# Side-chain changes in a minibinder against an HNH endonuclease

The chosen site on this HNH endonuclease from Eubacteriales mixes nonpolar side chains with acidic and basic ones, across both helices and loops. A binder, here 79 residues long, must cover the nonpolar surface without leaving nearby charges and backbone groups stripped of water and unpaired. All structures and outcomes described here are computed, with no measurement of affinity behind them.

Target sequence: MEENKEAIREFYATCAFPKEGKKKKKKKKQNGWKGKAHRRCRYTGRTCAERHELFYGSGKHQISIDLGFQVDLCPPIHRLFHGIVGKADLEALNVPGMFPDPKKWAAKEVEELRQGCQESWEAKQTELGITPEEARARWIELIGRSYL

Starting binder: QYAKFESAESAKESYRFYRKEGAAPVYLLLSMEAKRKGIDIKDYMLSWLETLKQAGVIDEEDAKNILFKLMLAYNEYNQ

In silico complex, binder last:
Amino acid sequence: MEENKEAIREFYATCAFPKEGKKKKKKKKQNGWKGKAHRRCRYTGRTCAERHELFYGSGKHQISIDLGFQVDLCPPIHRLFHGIVGKADLEALNVPGMFPDPKKWAAKEVEELRQGCQESWEAKQTELGITPEEARARWIELIGRSYL
Amino acid sequence: QYAKFESAESAKESYRFYRKEGAAPVYLLLSMEAKRKGIDIKDYMLSWLETLKQAGVIDEEDAKNILFKLMLAYNEYNQ
């Protein structure tokens, strides 16, 4: 859809360059958790979003990096995804009184994002001729459980 | 009267975009469409969600959750 392509282009077109400073070498194959000017928060559209891996523990963090199971989040949302609820963070999101249970909301969002990763990955497997049942089994072997 | 989507299929296309890209990009998509049609963006977002509910794509709880996320983006872009 050309309107979708325009929205995507406009969404990403206004990113600023990262703040200049002395660079420290990031660990190779680690996420870009430090905010980058052209990354925008999935929820707020704020620039300099931090990249969050959706699966971690027992080697899953590297799998998330390698396969792109990642989401870009502004710092208030990123802290919330880590279970950190701050009053200043909620105020910075400009929705005071509309945020009924931030921890529960974040947990539901993480679950939905994980489901989307599985759906997309399994769909790619079936495009390669793998049965849905085998794609599901391979996902469980890779990640450790099904989210669908 | 609520702003209308031209079809349930058009609403479903924007929903797939939302599922893939998230609330902030779909807010921009809906905002551009609403502006082009001369429709208030809040009414347009509600019409989109109502169309999706009537098509059976989302339920009421889904609609409330999606609306909350659209309002996060709305508030940021309208500060």

Each design modifies the reference, the best binder so far, which is initially the starting sequence. Residues belong to the binder unless identified as the target's.

## Design 1: F17→L and L72→N

This pair is predicted to diminish binding greatly. In the reference, F17 in helix 1 rests against target I8, and L72 in helix 4 against target V95. One change shrinks a nonpolar side chain and the other makes one polar, plausibly weakening two separate patches. The variant cannot be placed reliably, so its own contacts are unknown.

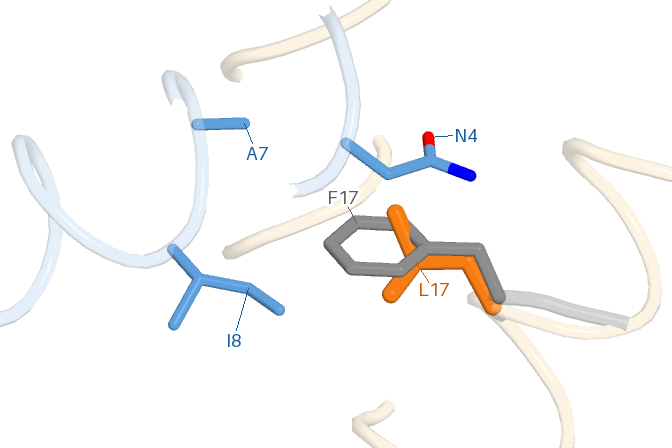
F17→L near target N4, A7 and I8, with the variant overlaid on the earlier pose; in close-ups the old side chain is gray, the new one orange and target residues blue. In every panel, a dashed line is a polar contact in that particular model; the text counts only contacts that most of the models share.

## Design 2: E6→Y, E33→L and E76→D

The result is superior by the score and becomes the reference. Neither E6, in a loop, nor E33, in helix 2, had a steady target contact. Y6 now hydrogen-bonds to target N4, and L33 lies against target E3 and A7. In helix 4, the shorter D76 keeps the salt bridge to target R46 and also meets target T44. S10 and E13 gain hydrogen bonds to target N4 as well. Leucine may suit the small, nonpolar target A7 better than glutamate does, but no single change can be credited.

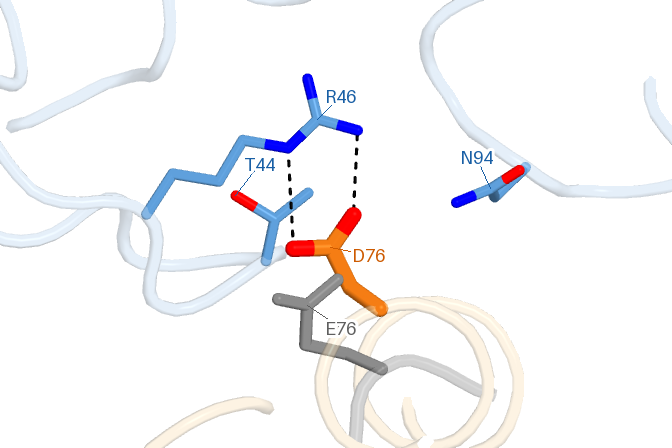
E76→D with target T44, R46 and N94.

## Design 3: A23→L and L29→E

Binding is predicted to diminish sharply, and no dependable pose emerges. Both positions lie in helix 2. The backbone of A23 hydrogen-bonds to that of target R42 in the reference, while L29 covers target A7 and I8. Burying a carboxylate against those nonpolar residues would be costly, and leucine might crowd the backbone pairing.

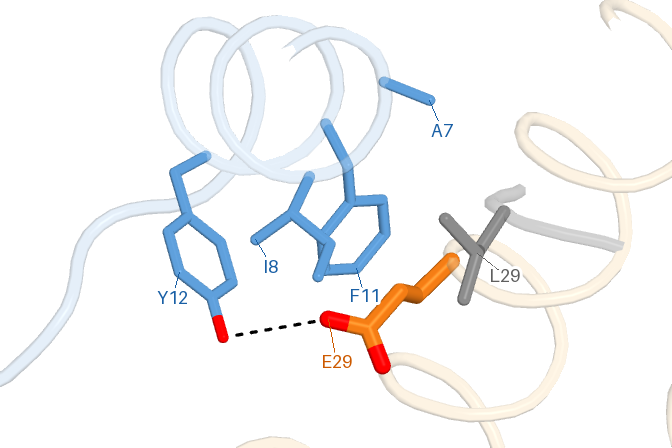
L29→E with target A7, I8, F11 and Y12.

## Design 4: L33→D, K69→Y and L72→M

By the score, this design is far inferior. Reference K69, in helix 4, lies along target Y43 and W105 and forms salt bridges with target E109 and E112, which tyrosine cannot do. D33 would bring a negative charge near target E3, and methionine replaces a leucine fitted against target Y43, T44 and V95. With no reliable pose, these explanations remain inferences.

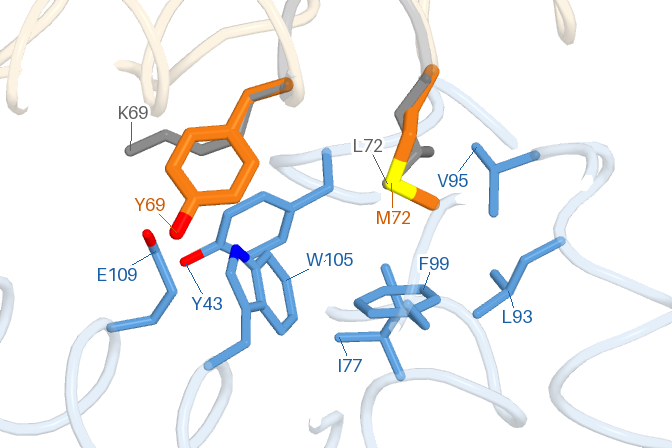
K69→Y and L72→M overlaid on the earlier pose, with target Y43, I77, L93, V95, F99, W105 and E109.

## Design 5: F17→I and E21→R

These helix 1 changes are predicted to diminish binding. I17 touches the same target residues as the phenylalanine did (I8, F11 and Y12), though with a smaller surface. E21 had hydrogen-bonded to target Y12, whereas R21 lies against target K19 and E20 and makes a backbone hydrogen bond with target R42. R19 loses its own bond to that arginine, and Y6 and S14 lose theirs to target N4. New helix 2 contacts with the target's F17 apparently do not compensate.

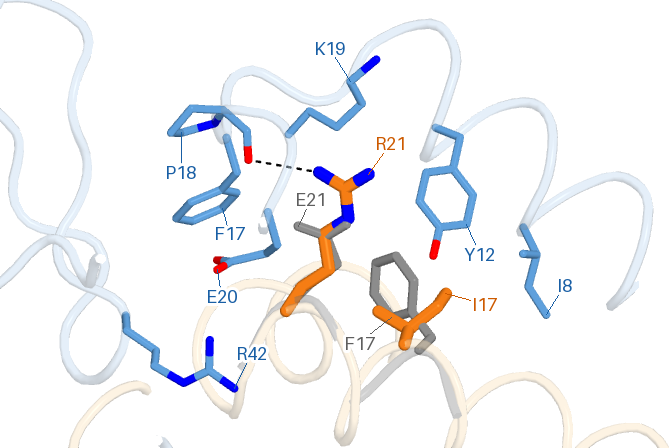
E21→R and F17→I with target I8, Y12, F17, P18, K19, E20 and R42.

## Design 6: E9→S, F17→M and R36→K

The combination is inferior by the score. Position 9 in helix 1 has no steady target contact before or after. M17 retains target F11 and Y12 but loses target I8. In helix 2, K36 only grazes target E10, with which arginine formed a salt bridge. Hydrogen bonds to target N4 and Y12 also disappear. The lost ring and the shorter basic side chain could each contribute.

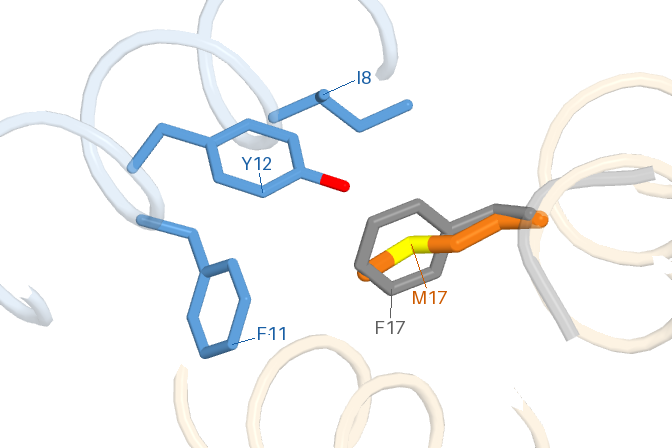
F17→M with target I8, F11 and Y12.

## Design 7: E21→D and N65→K

Together these are predicted to diminish binding substantially. Aspartate keeps the charge of E21 but appears too short to hydrogen-bond to target Y12, and merely brushes target P18 and R42. In helix 4, N65 made only marginal contact with target K108, and K65 now places a like charge beside it. Y6 and S10 also lose their hold on target N4.

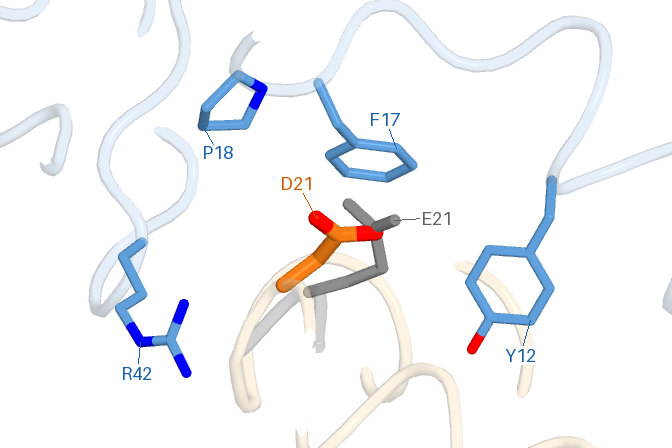
E21→D with target Y12, F17, P18 and R42.

## Design 8: A23→P and P25→A

This exchange is predicted to boost binding, and both changes enter the reference. P23 nestles against target R42 and Y43, replacing the backbone hydrogen bond that A23 made to target R42. A25 preserves the contact with target F11, and A24 gains one with target T44, although L33 loses target E3. Proline is often well accommodated at the start of a helix, so moving it earlier in helix 2 may improve the local fit.

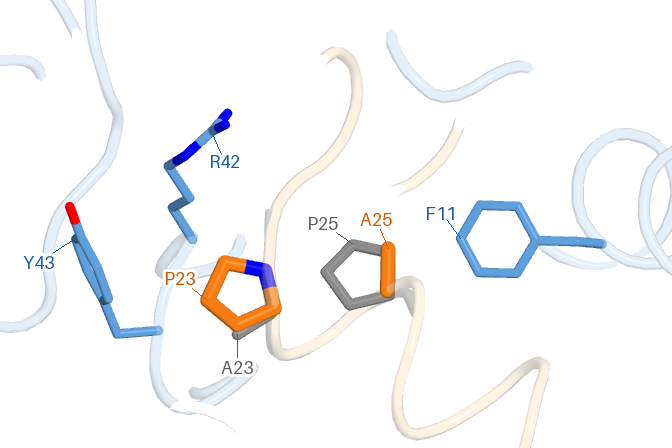
A23→P and P25→A with target F11, R42 and Y43.

## Design 9: E21→L and K69→Y

The score places this variant as greatly inferior, and its position on the target is uncertain. Leucine cannot make the hydrogen bond of E21 to target Y12, and tyrosine again removes the charge that K69 offers target E109 and E112. Added nonpolar surface seems a poor substitute for these polar pairings.

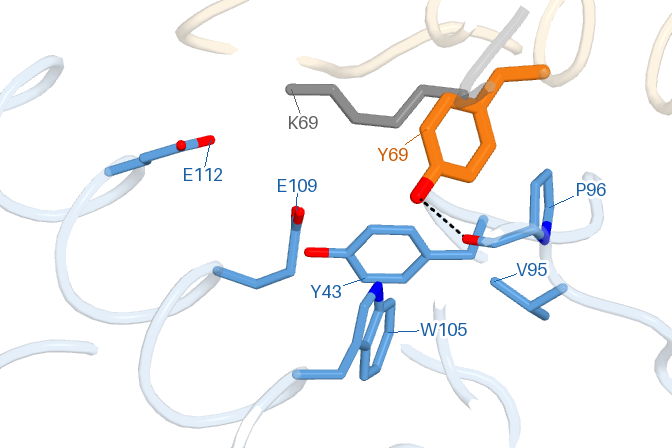
K69→Y with target Y43, V95, P96, W105, E109 and E112.

## Design 10: P23→W and L72→K

These changes are predicted to diminish binding severely, leaving no trustworthy pose. Tryptophan may be too large for the space P23 occupies beside target R42 and Y43. Lysine would put a charge where L72 is sheltered by target Y43, T44 and V95.

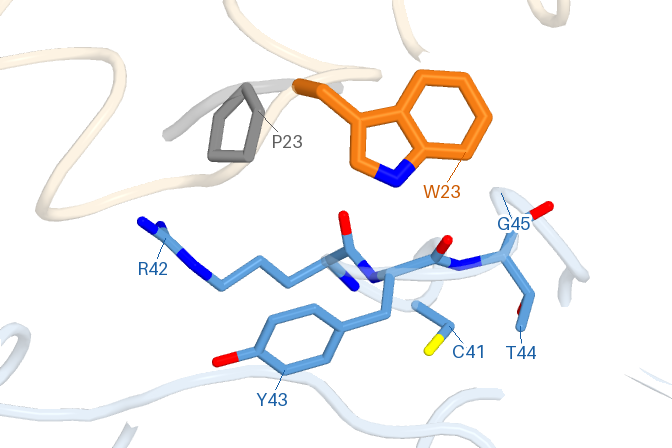
P23→W with target C41, R42, Y43, T44 and G45.

## Design 11: L72→N and Y77→F

This helix 4 variant is far inferior by the score. N72 only skims target Y43, T44 and V95, which leucine contacted firmly, and neighboring F68 and K69 lose contact with target W105. F77 sits against target G45 just as tyrosine did. The contacts therefore point to the smaller, polar residue at 72, although it is not tested alone.

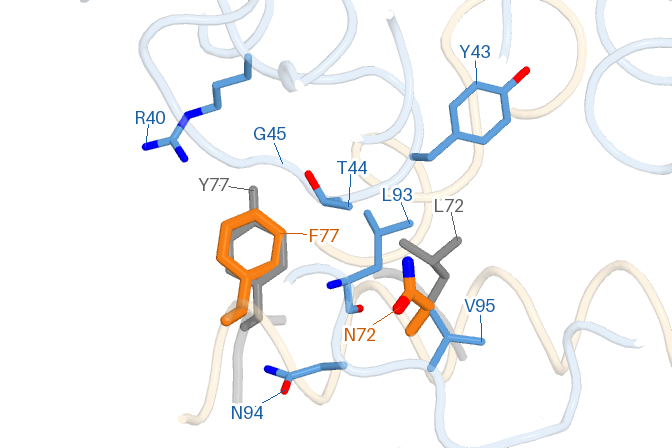
L72→N and Y77→F with target R40, Y43, T44, G45, L93, N94 and V95.

## Design 12: R19→M, L33→R and N65→T

Here the changes are predicted to diminish binding. In helix 1, R19 supplied a salt bridge to target E119 and a backbone hydrogen bond with target R42, and uncharged M19 keeps neither. R33 gives up the leucine's contact with target A7 without finding a steady partner. T65 also has none, though N65 had little contact to lose. The losses at 19 and 33 seem the likelier causes.

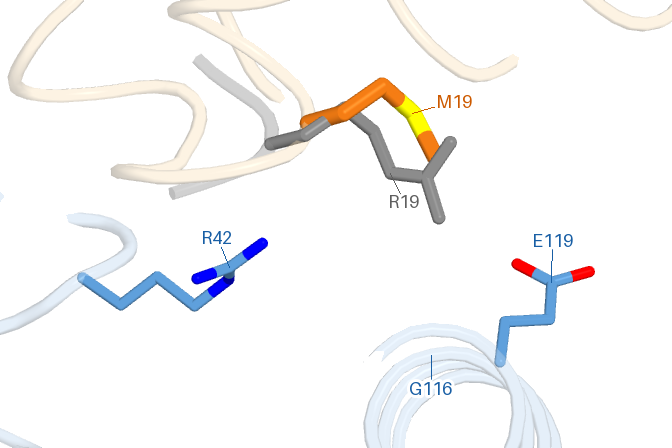
R19→M with target R42, G116 and E119.

## Design 13: P23→E and N75→S

The design proves much inferior by the score and cannot be positioned with confidence. Glutamate removes the compact ring beside target R42 and Y43, and the chance to pair with that arginine evidently does not rescue the design. In helix 4, serine may be too short to keep the hydrogen bond from N75 to the backbone of target N94.

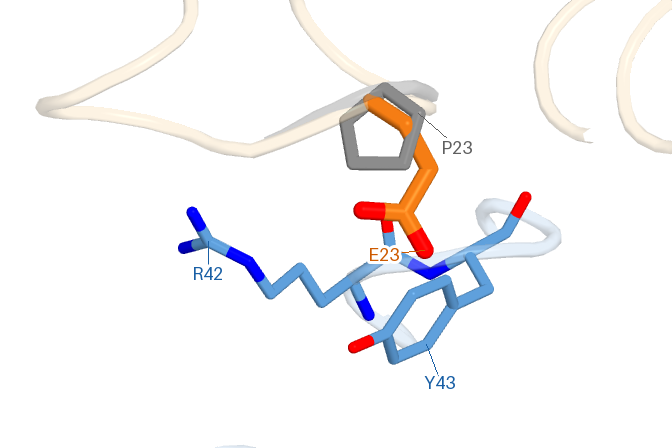
P23→E overlaid on the earlier pose, with target R42 and Y43.

## Design 14: Y6→E and E61→K

This pair is predicted to boost binding and becomes the reference. Restored E6 hydrogen-bonds to target N4 as tyrosine did, so that bond needs no aromatic ring. Position 61 in helix 4 has no steady target contact with either charge. Further along, F68 gains target V95 and P96 while losing target M98, and M71 gains target P96. The contacts at the changed positions do not explain the improvement.

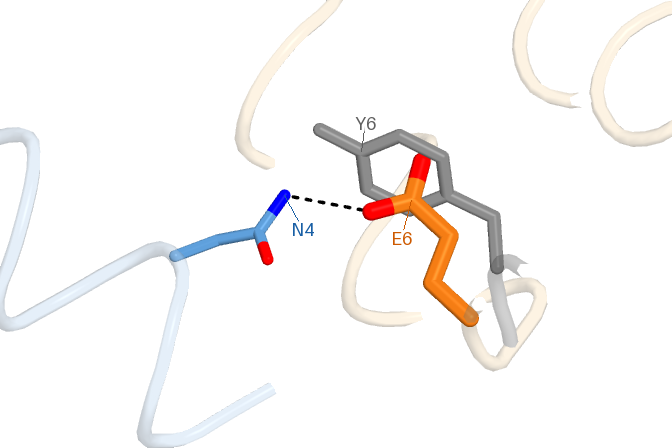
Y6→E with target N4.

## Design 15: S10→E, L72→F and N75→Y

By the score, the outcome is inferior. E10 in helix 1 preserves the serine's hydrogen bonds with target M1 and N4. F72 meets target T44 and L93, leaving the leucine's partners, target N94, V95 and P96. Y75 lies against target N94 and P96 but loses the hydrogen bond to the target N94 backbone. The two larger rings may fit this loop less well.

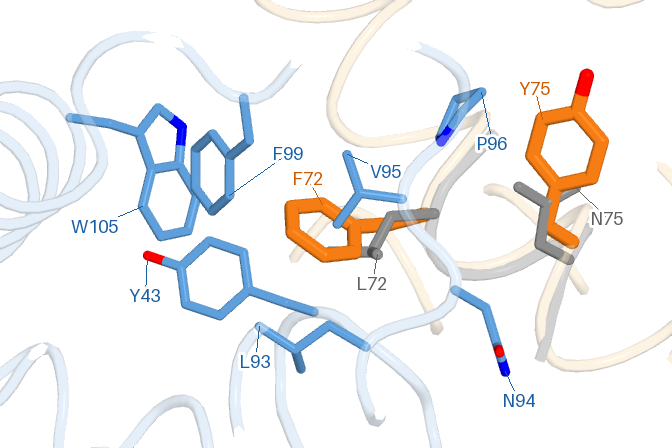
L72→F and N75→Y with target Y43, L93, N94, V95, P96, F99 and W105.

## Design 16: E21→R, L72→F and Y77→Q

This set is predicted to diminish binding. R21 again abandons target Y12 and lies by target K19, while R19 and K20 lose their backbone hydrogen bonds with target R42. Q77 forfeits the ring's contact with target G45. F72 reaches target Y43, T44, V95 and W105 but leaves target N94 and P96. Its broad nonpolar contact apparently fails to offset the losses.

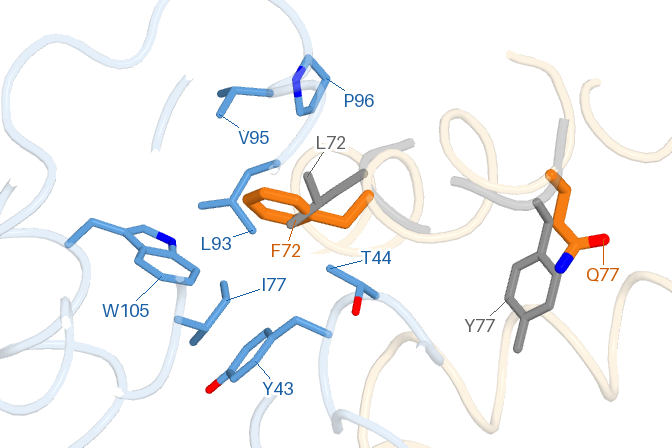
L72→F and Y77→Q with target Y43, T44, I77, L93, V95, P96 and W105.

## The resulting binder

Design 14 is the best overall. It is far superior to the start by the score, has a confidently predicted interface, and carries A23→P, P25→A, E33→L, E61→K and E76→D.

Final sequence: QYAKFESAESAKESYRFYRKEGPAAVYLLLSMLAKRKGIDIKDYMLSWLETLKQAGVIDEKDAKNILFKLMLAYNDYNQ

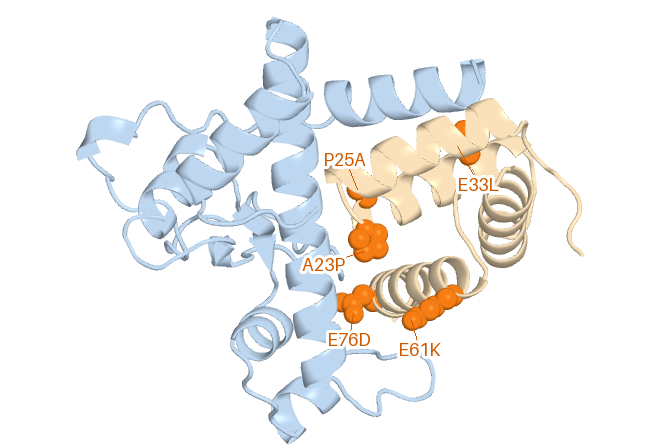
The final complex, with the target pale blue, the binder pale orange and side chains that differ from the start as orange spheres.

## What the target asks of a binder

Because every design combines changes, preferences at single positions are inferred. The predictions favor two nonpolar patches. In one, aromatic F17 and aliphatic L29 and L33 cover target A7, I8, F11 and Y12. In the other, F68, M71 and L72 meet the surface around target V95 and P96. Between them, compact P23 and A25 flank the backbone pairing of A24 with target R42.

Around these patches, the predictions favor polar side chains of suitable charge and reach: E21 for target Y12, R19 for target E119, R36 for target E10, K69 for target E109, D76 for target R46 and N75 for the target N94 backbone. Helix 1 adds hydrogen bonds to target N4, and the ring of Y77 covers target G45.

The predictions argue against smaller residues at 17, large or charged ones at 23, charges at 29 or 33, tyrosine at 69 and a positive charge beside target K108. Every design that replaces E21 or L72 is inferior by the score, even when the substitute is chemically similar.